The target was the bacterial acetolactate synthase small subunit.

Target sequence: MRHIIAILLQNEAGALTRVAGLFSTRGYNIESLAVAPTDDPTVSRLTLVTKGSDQVIQQIVNQLNKLIDVVNVLDMTRGEHLERELVLLRLKLDPAHTDAVRGHVVRSGGRVLDPAADGFVVELTASEAEVNSFVAELGRRAELLEVVRSGALGISRSARPLRARPAPASA

Starting minibinder: SELIREVRREVREASRRGNKGSVVALVQALWIEMNRHRGEFTPEDRREFAEIVREALRALGGDLSSELRDILRAAS

A model of the two together, with the target as the first chain:
Amino acid sequence: MRHIIAILLQNEAGALTRVAGLFSTRGYNIESLAVAPTDDPTVSRLTLVTKGSDQVIQQIVNQLNKLIDVVNVLDMTRGEHLERELVLLRLKLDPAHTDAVRGHVVRSGGRVLDPAADGFVVELTASEAEVNSFVAELGRRAELLEVVRSGALGISRSARPLRARPAPASA
Amino acid sequence: SELIREVRREVREASRRGNKGSVVALVQALWIEMNRHRGEFTPEDRREFAEIVREALRALGGDLSSELRDILRAAS
């Protein structure tokens, strides 16, 4: 079963690699990993997608919570959440078909970033399924020179925001 | 450093298992940390990282290599 897990980490050398290593050493393939700093520059948020049974993933979550650099963990899989993935595609287009491809990109919710004749670059941010469909459809209409995917990002719908533990108040 | 050697072992094991996503994730994770914590990694660490990426590219073939090639180019 596919799991999407958000993890808050302190920005310490080795923290991110230890998290990735925990999944890898237990033999689970990491299907994607995306990471960026939060509003707090000492803390990063990563989104990790993997496959496993609910029981196995709960064991991994319990182990993550024991790591000193892990601030918080949320398995978003079974809760309401939003997922988005950015893709950039470089296409080789016949000039006669450029307007049709542009129309399809716009109808899909994407945009043209670079209309260069020798490397037409387009963008889409959507669900994993929508990105997969977009890449497949454009591959039927044009030669895909380059496909760049960010990996999925996930955010829980509102009920329990994933936050770093607040700094102790002076009181 | 011990971190780089551990990651090297993990990348080799993931490659042996055919876990291509884990290989990419481990390489990306180490690359991100080396860029964020430049003073904590020696030139020898950077050279060893480049070798890890080359080993991963040889083991995985073409399917996931664009991300790893970009990392290798930037790390060189």

All structures and binding effects here were predicted by a model, and experiments might show otherwise.

Trial 1, Arg17 to Ser in the binder's first helix, was predicted to diminish binding. The arginine had rested against Gly27 in a target loop, whereas serine made no lasting contact, probably because it was too short. A hydrogen bond from binder His37 to the backbone of target Ala13 also disappeared. The starting design remained the incumbent.

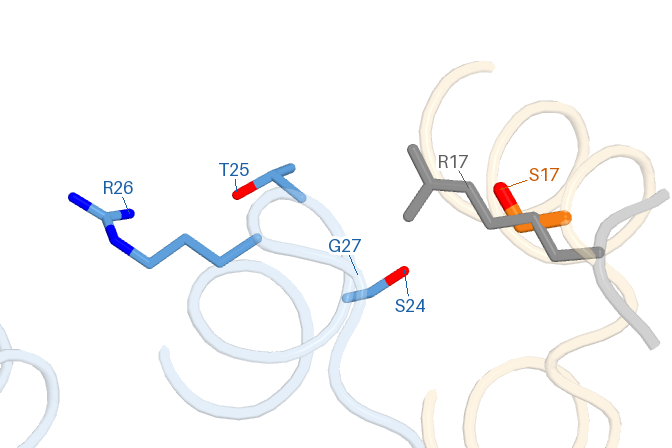
Arg17 to Ser beside target Ser24 through Gly27, with the old side chain in gray, the new one in orange and target residues in blue. Here and below, any dashes link polar atoms that lie close in one sampled model; a bond that most other predictions lack is treated as absent in the text.

Trial 2 combined Ser22 to Ala and Glu33 to Gln, in the second helix, with His37 to Arg in the following loop, and was predicted to diminish binding sharply. Ser22 had hydrogen-bonded with target Tyr28, Asn29 and Ile30, and His37 had lain against target Glu12 and Ala13. Glu33 had bonded to target Thr17 and the backbone of Gly14, Ala15 and Leu16, at the start of a helix, where exposed amide groups generally welcome a negative charge. The variant could not be placed reliably on the target. Losing the hydroxyl and the carboxylate was a plausible cause, although neither loss was tested alone.

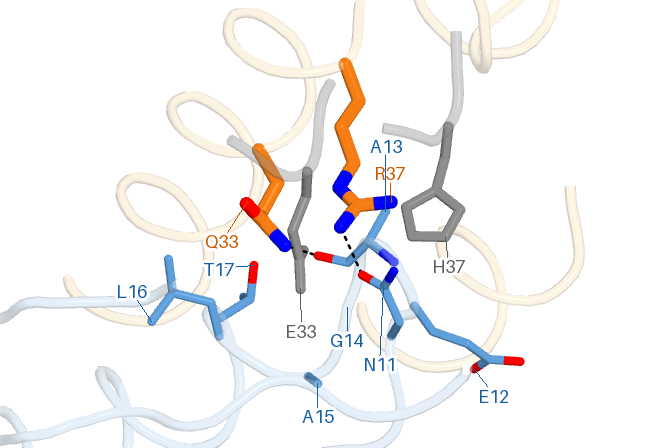
Glu33 to Gln and His37 to Arg, with target Asn11 through Thr17.

In trial 3, the second-helix mutations Lys20 to Arg, Gln28 to Asn, Ile32 to Leu and Glu33 to Asp were together predicted to diminish binding. Binder positions 20 and 28 gave up marginal contacts, while Leu32 met target Leu16 as isoleucine had. Asp33 bonded to target Gly14 and Thr17 but no longer to the backbone of Ala15 and Leu16, and contacts shifted elsewhere too. Aspartate kept the charge on a chain one carbon shorter, which suggested that reach mattered, though the other mutations may have contributed.

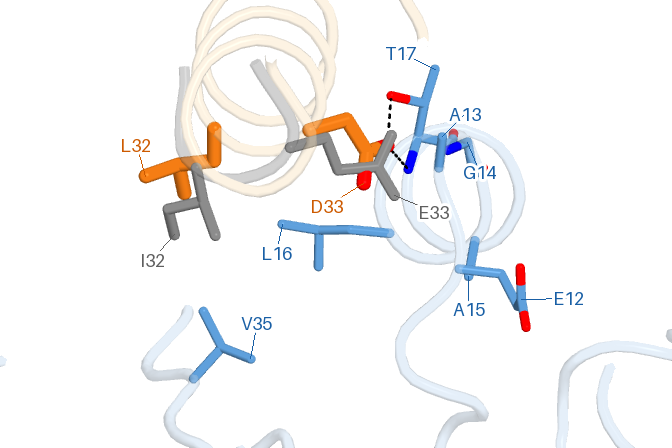
Glu33 to Asp and Ile32 to Leu, with target Glu12 through Thr17 and Val35.

Trial 4 introduced Glu10 to Gln, Arg36 to Leu and His37 to Arg, a set predicted to diminish binding greatly. Glu10, in the first helix, had touched target Thr25. Arg36, at the end of the second, had hydrogen-bonded to target Asn11 and Ser44, next to the contact between His37 and target Ala13. No dependable bound arrangement emerged, so the damage could not be traced to a particular mutation.

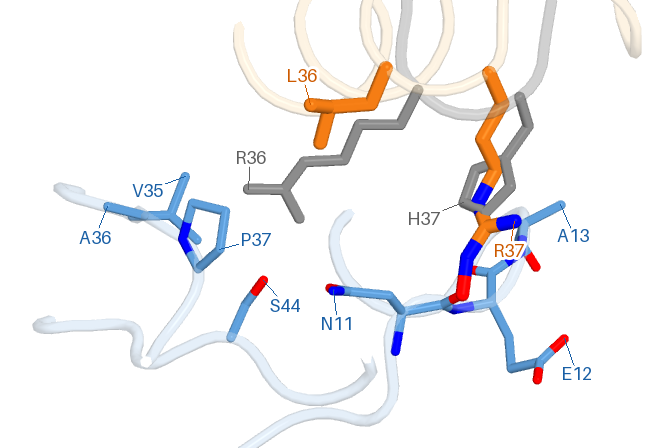
His37 to Arg and Arg36 to Leu near target Asn11 through Ala13, Val35 through Pro37, and Ser44.

Trial 5 made the single mutation Glu10 to Asn, which was predicted to boost binding. Where glutamate had leaned on target Thr25, asparagine only grazed Gly21, Ser24 and Thr25, and binder Leu26 gained a contact with target Ser24. A shorter, neutral side chain may have let the binder settle more comfortably against this uncharged patch of the target helix. The variant became the incumbent.

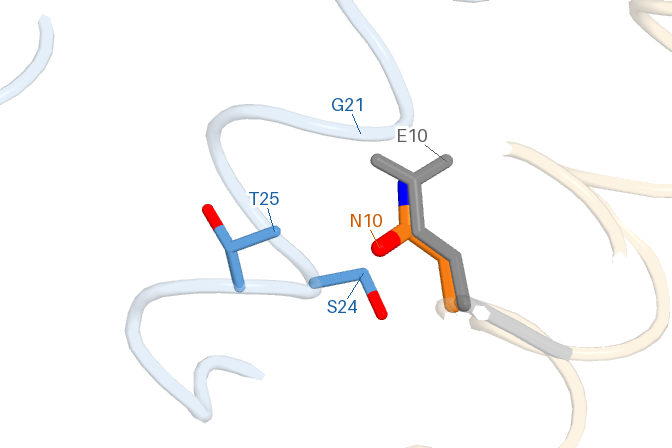
Glu10 to Asn opposite target Gly21, Ser24 and Thr25.

Arg36 to Ile, in trial 6, was predicted to diminish binding. Arginine's hydrogen bonds to target Asn11 and Ser44 gave way to a faint touch on Asn11, and binder Glu33 lost a hydrogen bond to target Thr17. New contacts from binder His37 and Glu40 did not make up the difference, nor did the separation of binder Asp70 from the similarly charged target Glu146. Isoleucine seemed too short to replace what arginine had supplied.

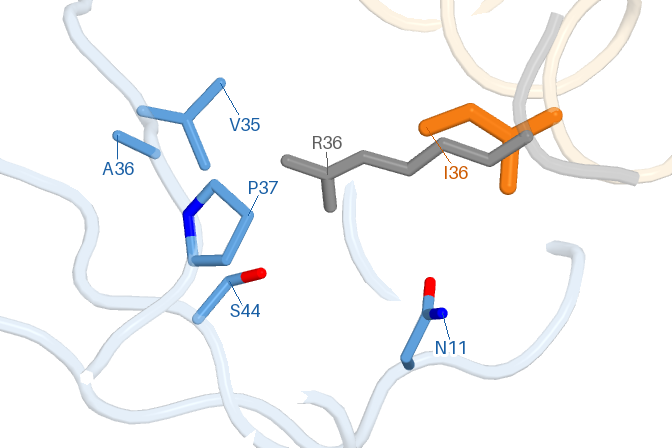
Arg36 to Ile, with target Asn11, Val35, Ala36, Pro37 and Ser44.

Trial 7 brought together Val7 to Arg, Leu30 to His, Glu33 to Trp and Arg36 to Asn, and was predicted to diminish binding severely. In the incumbent, Val7 from the first helix and Leu30 from the second both contacted target Thr17, close to the backbone held by Glu33. The variant had no credible placement. Larger side chains may have crowded the threonine, and tryptophan could not have accepted hydrogen bonds as the carboxylate did.

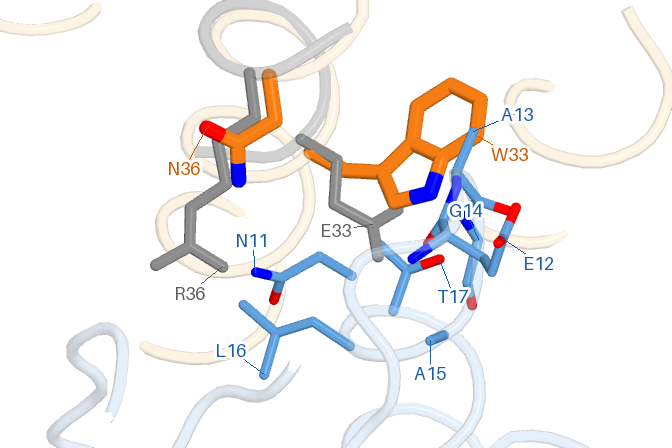
Glu33 to Trp and Arg36 to Asn, overlaid on the incumbent's pose beside target Asn11 through Thr17.

Trial 8 comprised Arg5 to Glu, Asn19 to Arg, His37 to Phe and Glu67 to Phe, and was predicted to leave binding about the same. Binder positions 5 and 67, in the first and fourth helices, had no persistent target contact before or after. In the loop after the first helix, Arg19 kept asparagine's hydrogen bond to the target Gly27 backbone and spread along Gly27, Tyr28 and Asn29. Phe37 added target Asn11 to histidine's contacts with Glu12 and Ala13. Binder Val7 and Arg17 lost contacts, however, perhaps cancelling these gains. The variant was not kept.

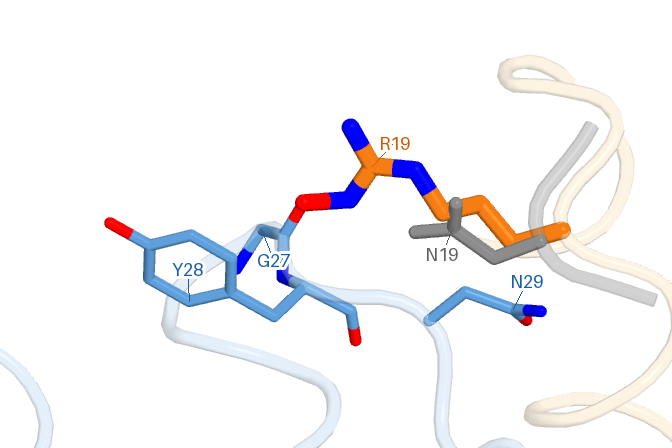
Asn19 to Arg alongside target Gly27, Tyr28 and Asn29.

In trial 9, Leu3 to Ile joined Ser22 to Ala, Glu33 to Gln and His37 to Arg, and the combination was predicted to diminish binding steeply. Leu3, early in the first helix, had touched target Gly14, but the variant's own contacts could not be established. As in trial 2, the binder had altered both of its main hydrogen-bonding side chains, and neither Ile3 nor the inherited Asn10 rescued it.

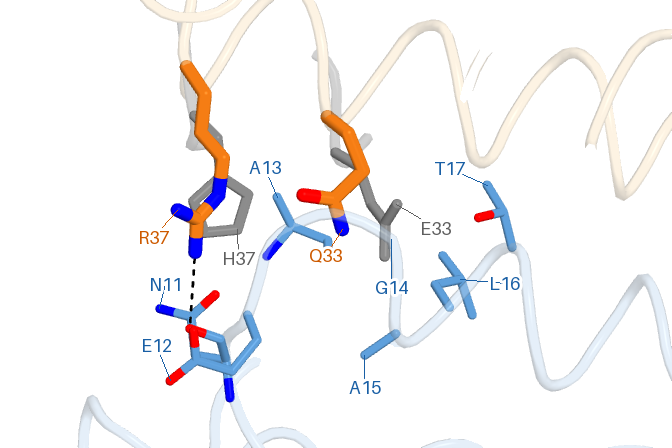
Glu33 to Gln and His37 to Arg beside the target segment from Asn11 through Thr17.

Trial 10, Ala25 to Gly in the second helix, was predicted to diminish binding. The alanine methyl had sat against target Ile30 and Leu33, whereas glycine merely brushed target Ala20. Some contacts formed elsewhere, but binder Arg17, Asn19 and Gly21 lost interactions with target Gly27 and Asn29. The methyl probably filled a small hydrophobic space, and glycine may also have loosened the helix.

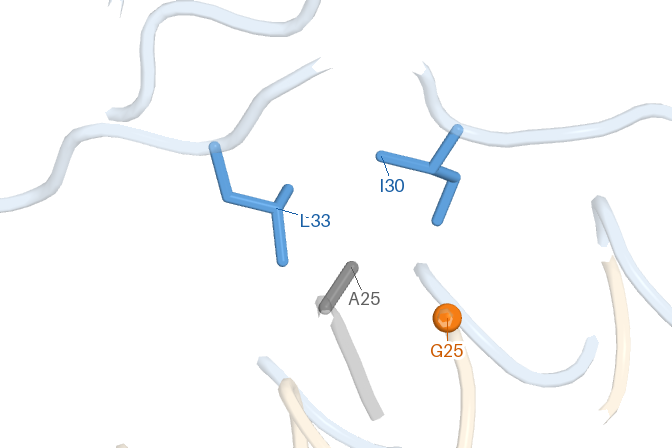
Ala25 to Gly facing target Ile30 and Leu33.

Trial 11 tested Arg36 to Leu alone, and it too was predicted to diminish binding. The hydrogen bonds to target Asn11 and Ser44 vanished, and leucine found no stable partner. Together with the isoleucine result, this suggested that a medium-sized aliphatic side chain could not span the gap to this part of the target.

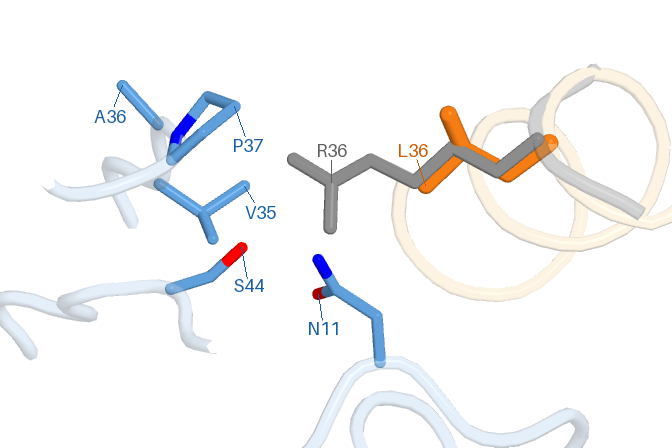
Arg36 to Leu, with target Asn11, Val35, Ala36, Pro37 and Ser44.

Leu3 to Ile, Asn19 to Leu and His37 to Phe made up trial 12 and were predicted to boost binding. Ile3 reached target Ala13 as well as Gly14. Leu19 exchanged a hydrogen bond for broader contact along target Gly27, Tyr28 and Asn29, while Phe37 covered target Asn11, Glu12 and Ala13. Binder Glu33 and Glu40 also gained contacts, although Ser22 lost a main-chain hydrogen bond with target Ile30 and Leu26 parted from target Ser24. Wider nonpolar coverage of both target loops plausibly helped, but no mutation could be credited alone, and Phe37 had made the same contacts in trial 8 without a net gain. All three passed into the new incumbent.

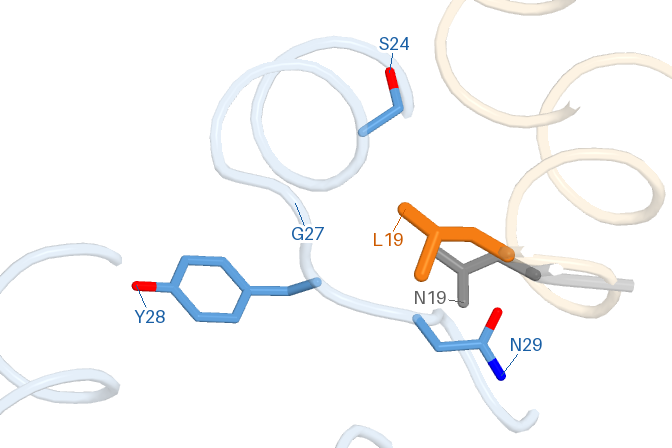
Asn19 to Leu, with target Ser24, Gly27, Tyr28 and Asn29.

Trial 13 paired Gly21 to Ser and Leu26 to Lys, in the second helix, with Ser66 to Trp and Glu67 to Tyr, in the fourth, and was predicted to diminish binding drastically. The Gly21 backbone had bonded to target Asn29, and Leu26 had rested on target Ala20, while the other two residues only skimmed the target. No trustworthy complex was obtained. Burying a lysine charge against alanine could have been costly, as could adding a side chain at the close approach to Asn29.

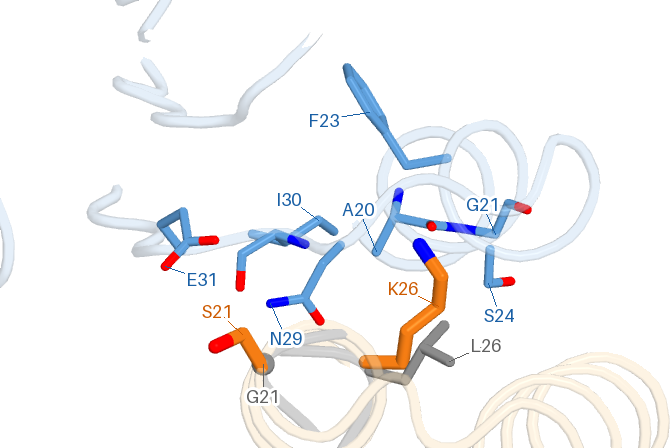
Leu26 to Lys and Gly21 to Ser, superimposed on the incumbent's pose near target Ala20, Ser24, Asn29 and Ile30.

Trial 14 carried Ile4 to Val, Ser15 to Ala, Arg36 to Trp and Leu60 to Val, which were predicted to boost binding. In the incumbent, Arg36 had touched target Pro37 and hydrogen-bonded to Ser44. Tryptophan instead lay across the target's strand residues Val35, Ala36, Pro37 and Ser44, and the gain came despite a lost hydrogen bond from binder Glu33 to target Thr17. The broad indole ring apparently reached a surface that isoleucine and leucine had missed. It was the likeliest contributor, since binder positions 4 and 15 in the first helix and 60 in a loop made no sustained target contact, but indirect effects from them remained possible. This variant became the incumbent.

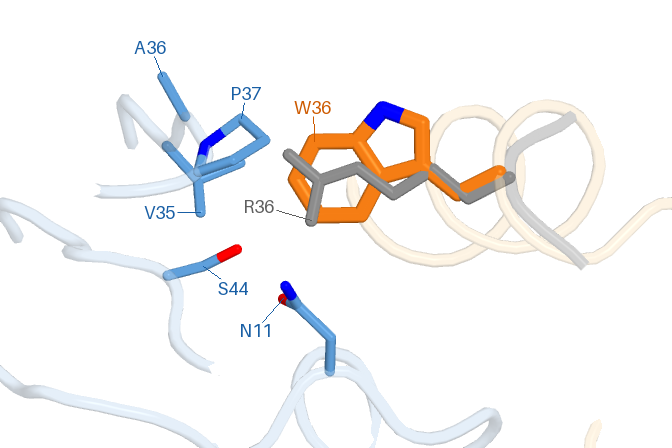
Arg36 to Trp, with target Asn11, Val35, Ala36, Pro37 and Ser44.

In trial 15, Asn10 to Gly, Leu19 to Ile, Ser22 to Phe and Glu33 to Arg were predicted to diminish binding heavily. Ser22 had bonded to the backbone of target Tyr28 and Ile30, and Glu33 to that of Gly14 through Thr17. The variant's position was left uncertain, but a bulky ring in place of the hydroxyl and a positive charge at the start of the target helix both seemed poor matches.

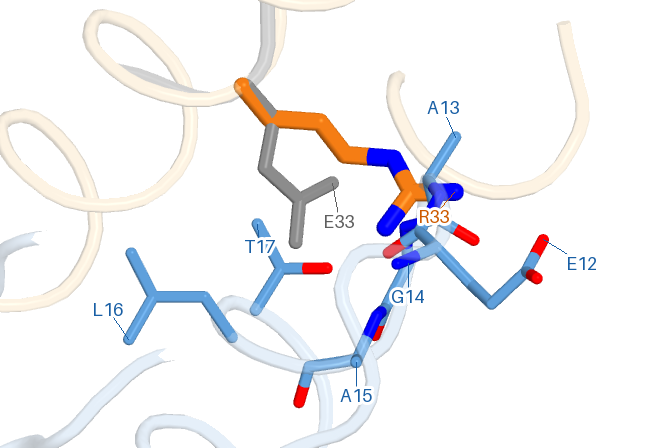
Glu33 to Arg, overlaid on the incumbent's pose beside target Glu12 through Thr17.

Trial 16, with Asn10 to Gln, Lys20 to Thr, Ala25 to Gly and Ala29 to Pro, was also predicted to diminish binding greatly. The Lys20 backbone had bonded to target Asn29, Ala25 had met target Ile30 and Leu33, and Ala29 had fitted against target Leu16 and Thr17. No convincing binding mode remained. Proline lacks the amide hydrogen a helix needs, and with glycine one turn away it may have disrupted the binder's second helix.

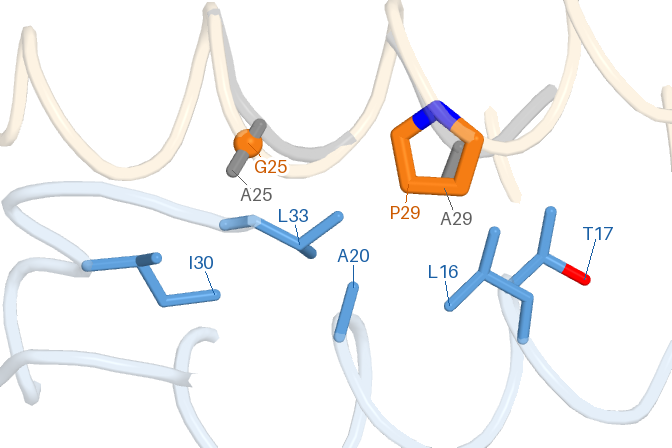
Ala29 to Pro and Ala25 to Gly, set onto the incumbent's pose near target Leu16, Thr17, Ala20, Ile30 and Leu33.

Trial 17 combined Ser22 to Ala, Leu26 to Met and Glu33 to Leu, and was predicted to diminish binding sharply. The new contacts could not be modelled with confidence. Methionine preserved the nonpolar character that Leu26 had presented to target Ala20, so the more probable cause was the removal of side-chain hydrogen bonding at binder positions 22 and 33.

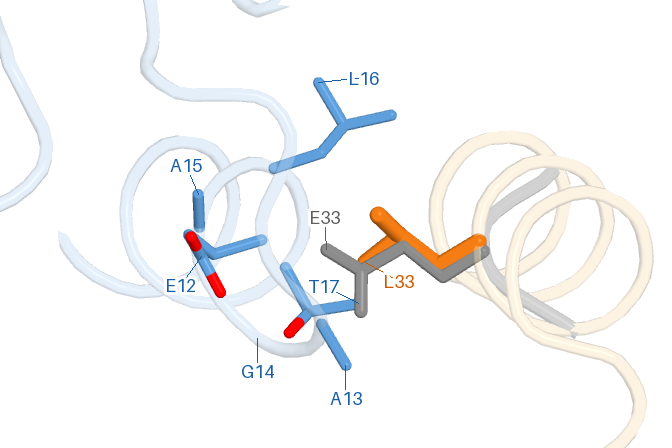
Glu33 to Leu, superimposed on the incumbent's pose beside target Glu12 through Thr17.

The best design overall came from trial 14 and was predicted to bind far better than the starting one. It carried Leu3 to Ile, Ile4 to Val, Glu10 to Asn, Ser15 to Ala, Asn19 to Leu, Arg36 to Trp, His37 to Phe and Leu60 to Val.

Final sequence: SEIVREVRRNVREAARRGLKGSVVALVQALWIEMNWFRGEFTPEDRREFAEIVREALRAVGGDLSSELRDILRAAS

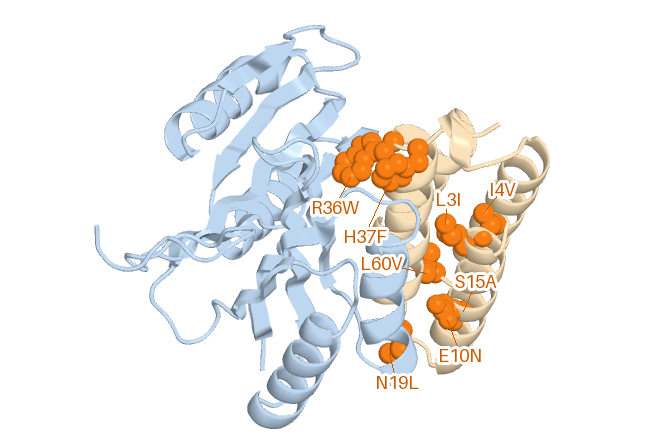
The final complex, with the target in pale blue, the binder in pale orange and side chains that differ from the start as orange spheres.

The predictions favored a binder whose second helix carried two polar anchors: Ser22 against the target loop from Tyr28 through Ile30, and Glu33 against the target backbone from Gly14 through Thr17. Every variant that replaced either fared worse, though always with other mutations present. Between the anchors, the favored binder kept small alanines at 25 and 29 and larger aliphatic residues at 26, 30 and 32, facing target Leu16, Thr17, Ala20, Ile30, Leu33 and Val35.

Around this core, the predictions preferred the short, neutral asparagine to glutamate at binder position 10. As parts of combinations, they also favored tryptophan at 36 over the target's strands, and isoleucine at 3, leucine at 19 and phenylalanine at 37 over its loops. They argued against shortening binder Arg17 to serine, placing leucine or isoleucine at 36, or stripping the methyl from 25. With less certainty, they also disfavored proline at 29, lysine at 26, arginine at 37, and changes to the length or chemistry of either anchor.